Minibinder design against a Flavobacteriales BlaI/MecI/CopY family regulator

The site on this target, a BlaI/MecI/CopY family transcriptional regulator from Flavobacteriales, posed a problem of mixed chemistry. Its helices presented leucines, isoleucines and aromatic rings beside lysines and glutamates, so a binder had to cover greasy surface while accommodating charges of both signs.

Target sequence: MKELTKAEEQVMHALWDIEMGFAKDIVERVEGNHAYNTILTVIRILVDKGFVEYEKFGKAFRYSPVYTKEEYSQFKIHSLKNGYFEGSYKKLVSFLIKRENLDLKDLEDMINEK

Starting binder, a helical minibinder of 90 residues: GAEEMVGGLSELEQVRVILRLVYAIQPRVARRHRRRIRRILREHAGGLSAREAQRRIDQARDDHFDISVFLERLEIYFRKRLGELEAAAQ

Structure prediction before any mutation:
């Protein structure tokens, strides 16, 4: 499975939300103000990468994802796990606490809670 | 610090803590995003140009997408892992 750019991920997240749709459906769902032709270019790249498939309906194409959001999420976490967290859940916890400026007392409460 | 507090826990306990963290952080991120957008809109009403306001909104959306997707990936992964560990413990 190939890595996706930010733009490609944004389109995939839109497509995963609607499950399938025409280009206009995808454009309406992608966050931000994006030109129709820009989204079409990204969709084409995703078809070429094997992430998106399509079916003809007259002159239009209905697009759908080849991989589920779950499948891609597992791929992304696996590829980041060894490089970013060094395979350590405790490093992940430390990262989340630090990034969000959470109190260590909040962490203590979570450890001791139910 | 945080690593020491977690280091003595079983994998099952660590996964539970990670999910609790993700669930606690998700609403904080959502509130922070809404406040950031409201601030930009107030600045626009106060004289910030439409072009600069749009640029800042676009950046805010990009930043929010990054952290939201990261947290969602953690949730998906660790919910699956939790199910595996709980099944193995029975």
């Amino acid at each position: 499975m190939k890595e996706l750019t930010k733009a490609e991920e944004q389109v995939m997240h839109a497509l995963w939300d609607i499950e399938m749709g025409f280009a206009k459906d995808i454009v309406e769902r992608v966050e931000g103000n994006h030109a129709y032709n820009t989204i079409l270019t990204v969709i084409r790249i995703l078809v070429d990468k094997g992430f998106v498939e399509y079916e003809k309906f007259g002159k239009a194409f209905r697009y759908s994802p080849v991989y589920t959001k779950e499948e891609y999420s597992q791929f992304k976490i696996h590829s980041l796990k060894n490089g970013y967290f060094e395979g350590s859940y405790k490093k992940l916890v430390s990262f989340l606490i630090k990034r969000e400026n959470l109190d260590l007392k909040d962490l203590e409460d979570m450890i001791n809670e139910k | 610090g945080a690593e020491e507090m977690v280091g003595g826990l079983s994998e099952l306990e660590q996964v539970r803590v990670i999910l609790r963290l993700v669930y606690a952080i998700q609403p904080r991120v959502a509130r922070r995003h809404r406040r950031r957008i409201r601030r930009i809109l107030r600045e626009h009403a106060g004289g910030l140009s439409a072009r600069e306001a749009q640029r800042r909104i676009d950046q805010a959306r990009d930043d929010h997408f990054d952290i939201s997707v990261f947290l969602e990936r953690l949730e998906i992964y660790f919910r699956k892992r939790l199910g595996e560990l709980e099944a193995a413990a029975q």

Every structure here came from a model, and effects on binding were predicted from those structures rather than measured. A script chose the swaps, and each candidate was compared with the parent, meaning the best design up to that point.

(1) The first candidate changed L to N at position 21 and R to N at position 61, and was predicted to diminish binding. The binder's L21, in helix 2, had rested against target V93, L96 and M110. Asparagine kept only M110, and the pose shifted. A short polar amide probably suited this greasy patch poorly, although the swap at 61, which only grazed the target before and after, could not be excluded. The parent stayed.

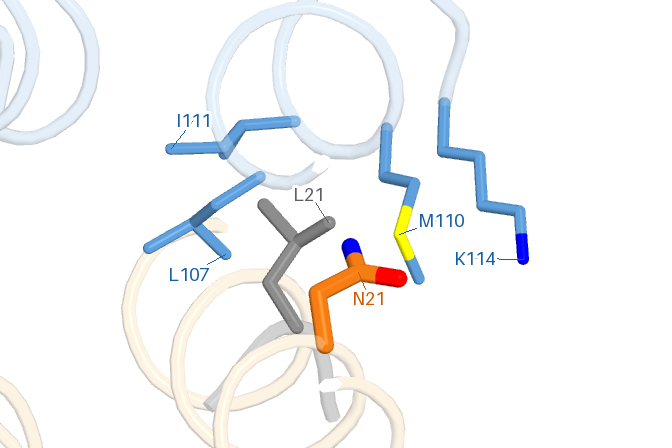
L to N at position 21 near target L107, M110, I111 and K114, with the old binder laid onto the new pose (old side chain gray, new orange, target residues blue). Each close-up shows one of several predicted models, with close polar atoms joined by dashes; the text counts only contacts that most of the models share.

(2) With L to F at position 9 and R to S at position 73, computed binding went up. The binder's R73, in helix 3, had formed a salt bridge with target E9 but also lay near the like charge of target K76. Serine gave up both and touched only target I77, so relief of repulsion may have outweighed the lost bridge. In the binder's loop, F9 met target I111 just as leucine had. Neither swap was tested alone, and both passed into the new parent.

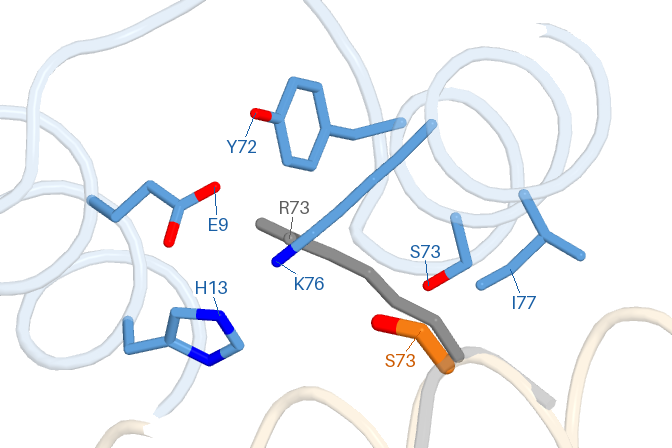
R to S at position 73, beside target E9, H13, Y72, S73, K76 and I77.

(3) Changing R to V at position 20 and S to Y at position 73 was predicted to boost binding. The binder's new tyrosine hydrogen-bonded to target E9 and H13 and also lay against target Y72, S73, K76 and I77. It plausibly filled the space serine had left, reaching E9 without setting a positive charge beside K76. Valine at 20 still touched target M110 but lost arginine's hydrogen bond to that residue's backbone. The credit could not be divided, and this candidate became the parent.

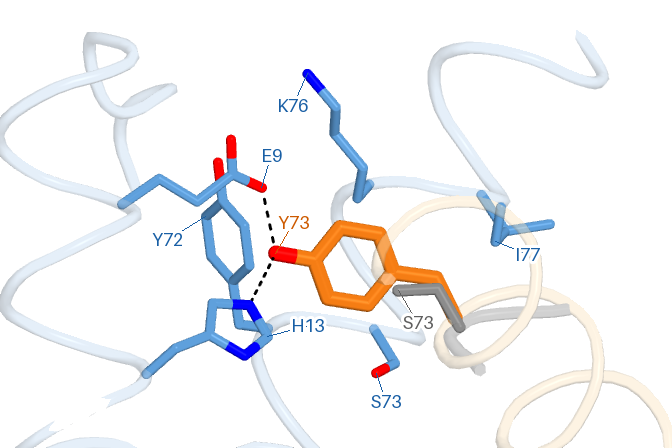
S to Y at position 73, among target E9, H13, Y72, S73, K76 and I77.

(4) Computed binding went down with R to V at position 61 and L to W at position 74. The binder's L74 had sat against target I77, L92 and L96. Tryptophan exchanged L96 for F85, while binder F70 lost target L80, suggesting that the larger ring disturbed a fitted hydrophobic cluster. Valine at 61 picked up target E31, an unpromising partner for a hydrocarbon. Neither swap was kept.

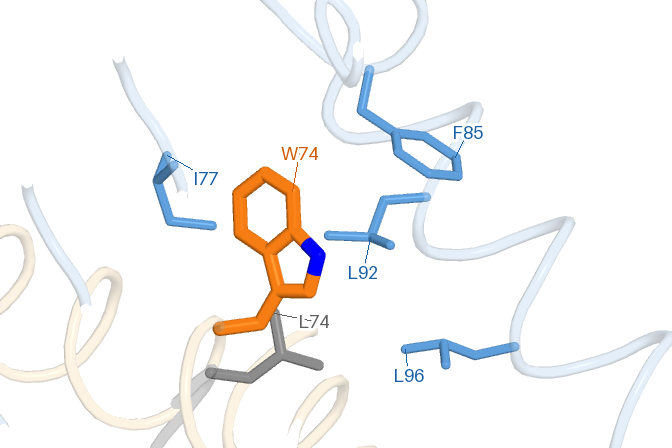
L to W at position 74, with target I77, F85, L92 and L96.

(5) Y to F at position 73, together with F to R at position 78, was predicted to diminish binding sharply. The model found no reliable placement for this candidate, so its contacts could not be read. Phenylalanine lacked the hydroxyl for hydrogen bonding to target E9 and H13, and arginine brought a charge where binder F78 had covered target Y89 and L92. Either could have been costly, and the parent was retained.

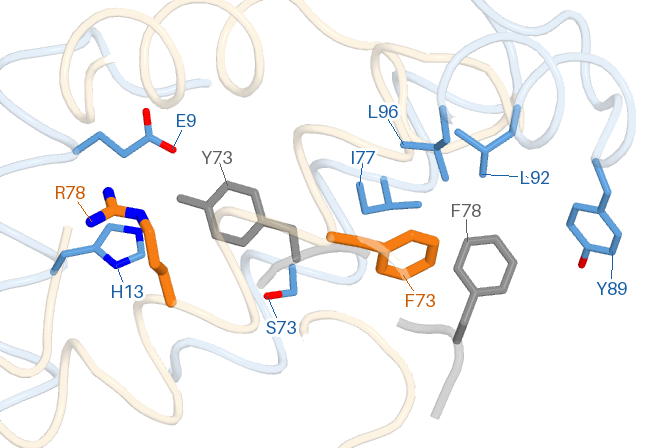
Y to F at position 73 and F to R at position 78, laid onto the parent's pose near target E9, H13, S73, I77, Y89, L92 and L96.

(6) This candidate carried L to I at position 21 and E to P at position 72, and computed binding went down steeply. Isoleucine preserved leucine's contacts with target V93, L96, I97 and L107. Proline, however, removed the salt bridge from binder E72 to target K69 and, having no backbone NH, may have distorted helix 3. That made it the likelier cause, though the pairing did not clear isoleucine. Both swaps were dropped.

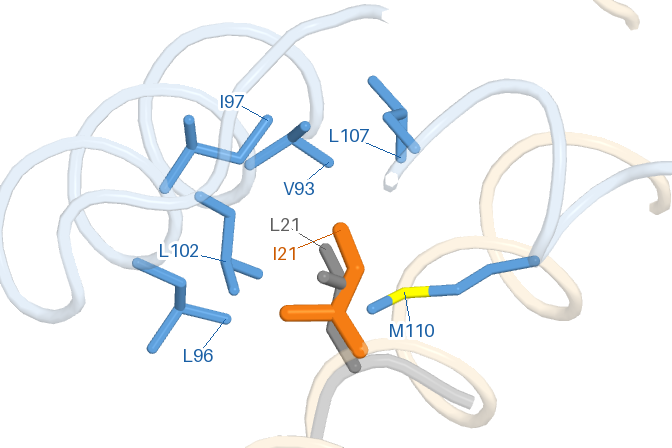
L to I at position 21, facing target V93, L96, I97, L102, L107 and M110.

(7) Swapping F to M at position 65 and F to L at position 78 was predicted to diminish binding. Methionine still reached target K6, E9 and Q10 but missed H13. Leucine at 78 lost target L92 and only brushed Y89. Both replacements remained hydrophobic, which suggested that the breadth of a flat ring mattered at one or both positions. The parent kept its phenylalanines.

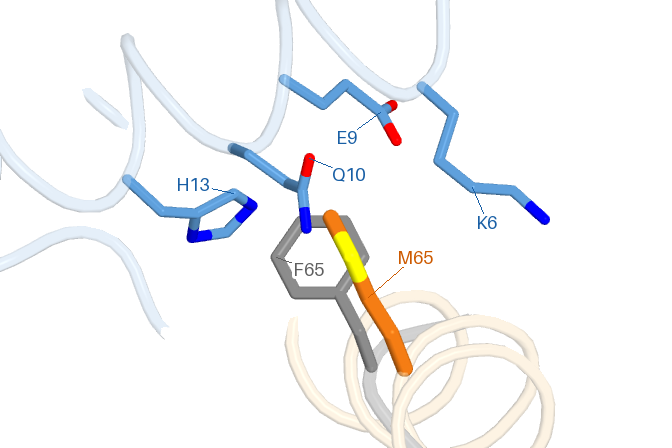
F to M at position 65, next to target K6, E9, Q10 and H13.

(8) V to W at position 15 and Y to W at position 77 sent computed binding far down. The tryptophans kept their predecessors' partners: target Y89 for position 15, and target Q74 and I77 for position 77. Binder E11 lost its hydrogen bond to target Y89. Crowding was possible, but the contacts did not account for so large a drop. The candidate was set aside.

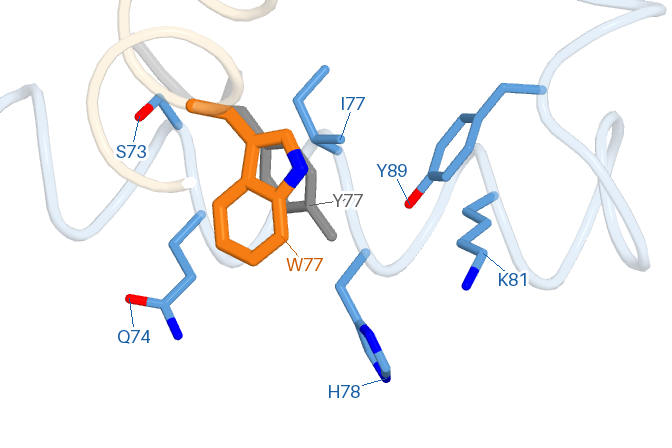
Y to W at position 77, near target S73, Q74, I77, H78, K81 and Y89.

(9) Pairing F to K at position 65 with Y to W at position 77 was predicted to diminish binding greatly. Lysine kept target Q10 and reached E31 but abandoned K6, E9 and H13, and binder Y73 lost its hold on target E9. Tryptophan again kept tyrosine's partners. Its presence in two steep drops cast suspicion on it, though it was never tested alone. The parent stood.

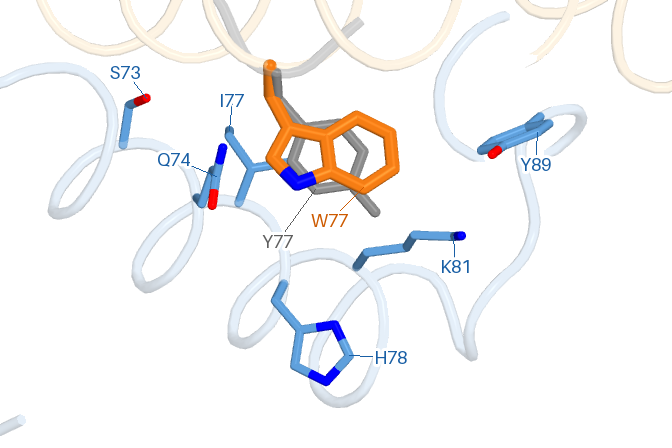
Y to W at position 77 in this candidate, with target S73, Q74, I77, H78, K81 and Y89.

(10) With V to L at position 20 and D to Y at position 58, computed binding stayed about level. Leucine only skimmed target M110, I111 and K114, where valine had sat firmly on M110, while tyrosine made fuller contact with target N33 than aspartate had. These small changes may have been unimportant or may have cancelled. Neither was adopted.

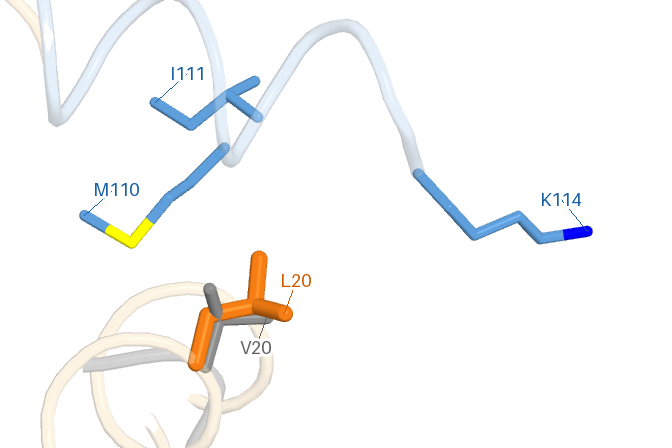
V to L at position 20, beside target M110, I111 and K114.

(11) A to V at position 24 and D to L at position 58 left predicted binding essentially unchanged. Valine met target M110 as alanine had, and leucine settled against target N33. Binder I25 and R28 also gained target L102, but the added contact, perhaps too peripheral, brought no clear benefit. The parent remained.

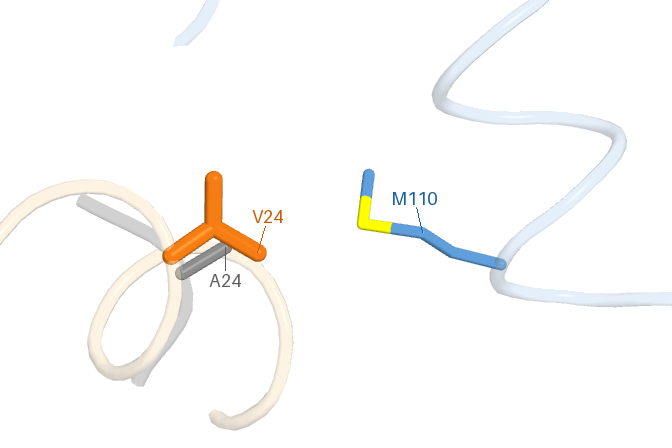
A to V at position 24, against target M110.

(12) Computed binding hardly moved with M to A at position 5 and V to A at position 29. The binder's M5, in helix 1, had lain across target L104, L107 and E108, whereas alanine scarcely reached the two leucines. Position 29 lost a faint contact with target E100. Tolerance of both truncations suggested that neither side chain contributed much. The swaps were not carried forward.

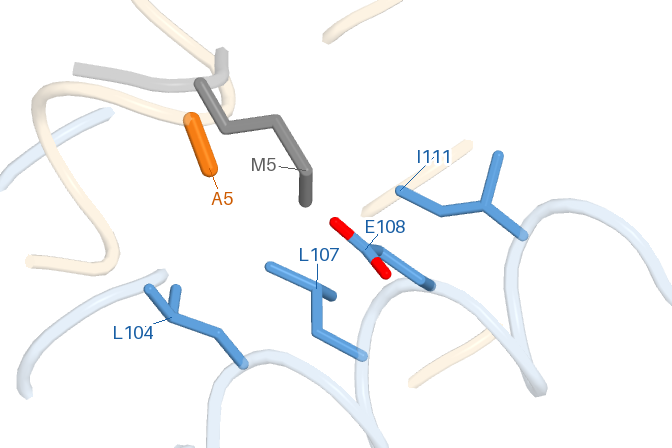
M to A at position 5, near target L104, L107, E108 and I111.

(13) I to L at position 18 and R to Y at position 81 were predicted to leave binding much as it was. Leucine covered the same target Y89, L92 and V93, as suited a similar aliphatic side chain. Tyrosine pressed more closely on target Y89, while binder E11 lost its hydrogen bond there. That bond therefore seemed dispensable, at least in this setting. The parent was unchanged.

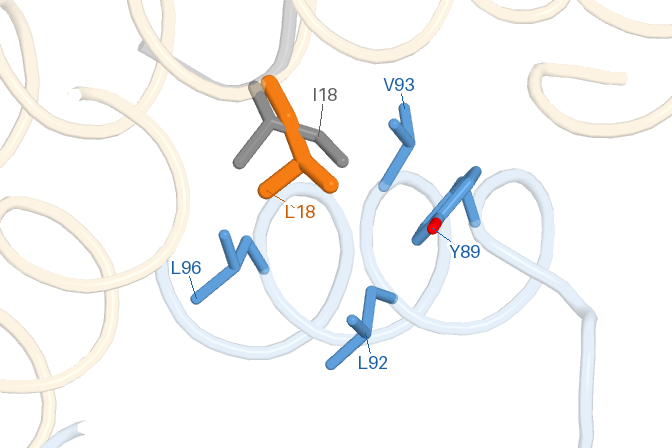
I to L at position 18, with target Y89, L92, V93 and L96.

(14) The swaps F to Y at position 65 and K to A at position 80 were predicted to diminish binding. Tyrosine gained a hydrogen bond to target E9 but lost H13, as methionine and lysine had at this position. Since position 80 only grazed target Q74 in either form, a repositioned ring at 65 seemed the likelier explanation. The candidate was discarded.

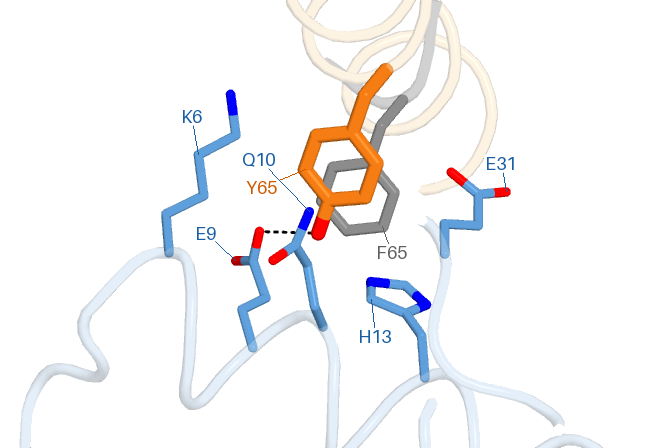
F to Y at position 65, near target K6, E9, Q10, H13 and E31.

(15) For R to K at position 32 and D to E at position 66, computed binding held roughly steady. Lysine kept the salt bridge to target E100 and avoided arginine's close approach to target R99. Glutamate lost the bridge that binder D66 had made with target K6. The effects may have offset each other, or both may have been minor. The parent stayed in place.

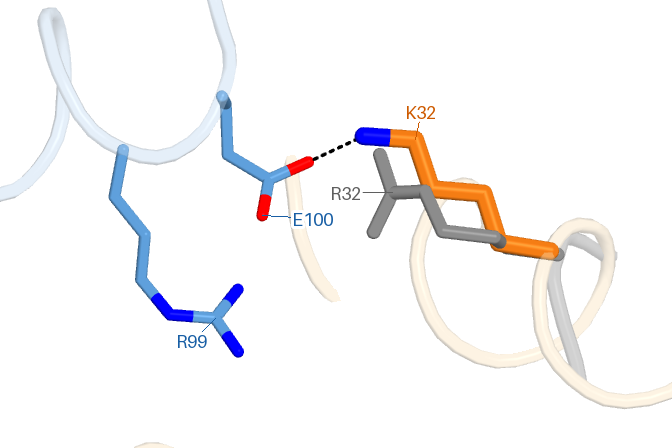
R to K at position 32, beside target R99 and E100.

(16) Computed binding went down with V to I at position 6 and L to Q at position 21. Isoleucine lost valine's contact with target K90. Glutamine left target V93 and L96 and made only glancing contact with I97, L102 and L107. As with asparagine, a polar amide probably served this patch badly, though position 6 may have shared the cost. Neither swap was kept.

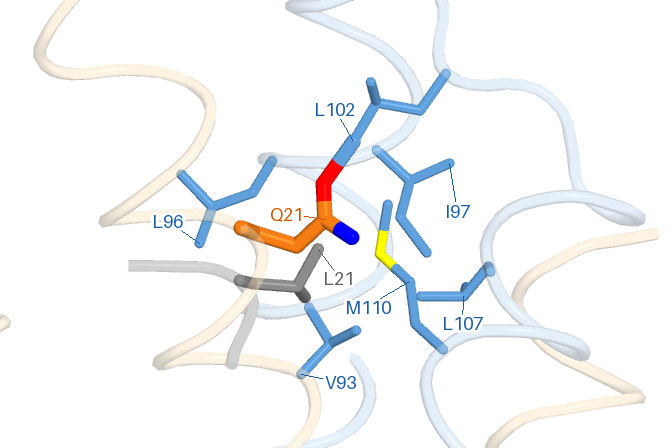
L to Q at position 21, facing target V93, L96, I97, L102, L107 and M110.

The best design overall was candidate 3. It differed from the start by L to F at position 9, R to V at position 20 and R to Y at position 73, and it had a confidently modelled interface and better predicted binding.

Final sequence: GAEEMVGGFSELEQVRVILVLVYAIQPRVARRHRRRIRRILREHAGGLSAREAQRRIDQARDDHFDISVFLEYLEIYFRKRLGELEAAAQ

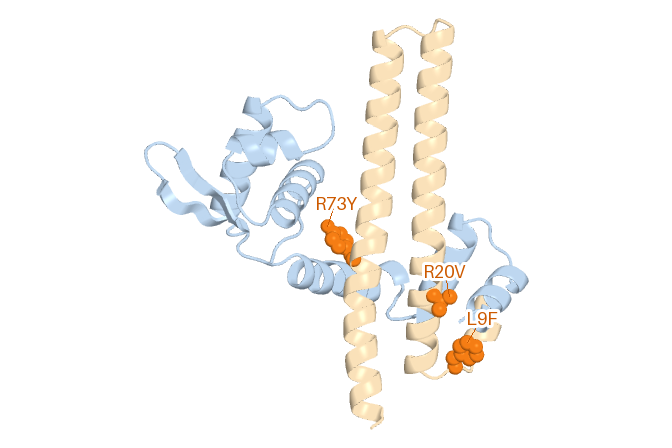
The final complex, with the target pale blue, the binder pale orange and side chains that differ from the start as orange spheres.

Because swaps came in pairs, the preferences at single positions remained inferences. The predictions favored a hydrophobic core of moderate size, with binder I18, L21, L74 and F78 covering target Y89, L92, V93 and L96. Leucine fared best at 21 and 74, phenylalanine at 78, and either isoleucine or leucine served at 18. On the more polar face, they favored tyrosine at binder position 73, hydrogen-bonding to target E9 and H13, with phenylalanine at 65 also lying against H13. Tyrosine at 77 and glutamate at 72, paired with target K69, appeared worth keeping. Binder positions 5, 24, 29, 32, 58, 66 and 81 tolerated the swaps tried, without a clear gain. The predictions argued against polar amides at 21, positive charge at 65, 73 or 78, proline within helix 3, and tryptophan at 15, 74 or 77.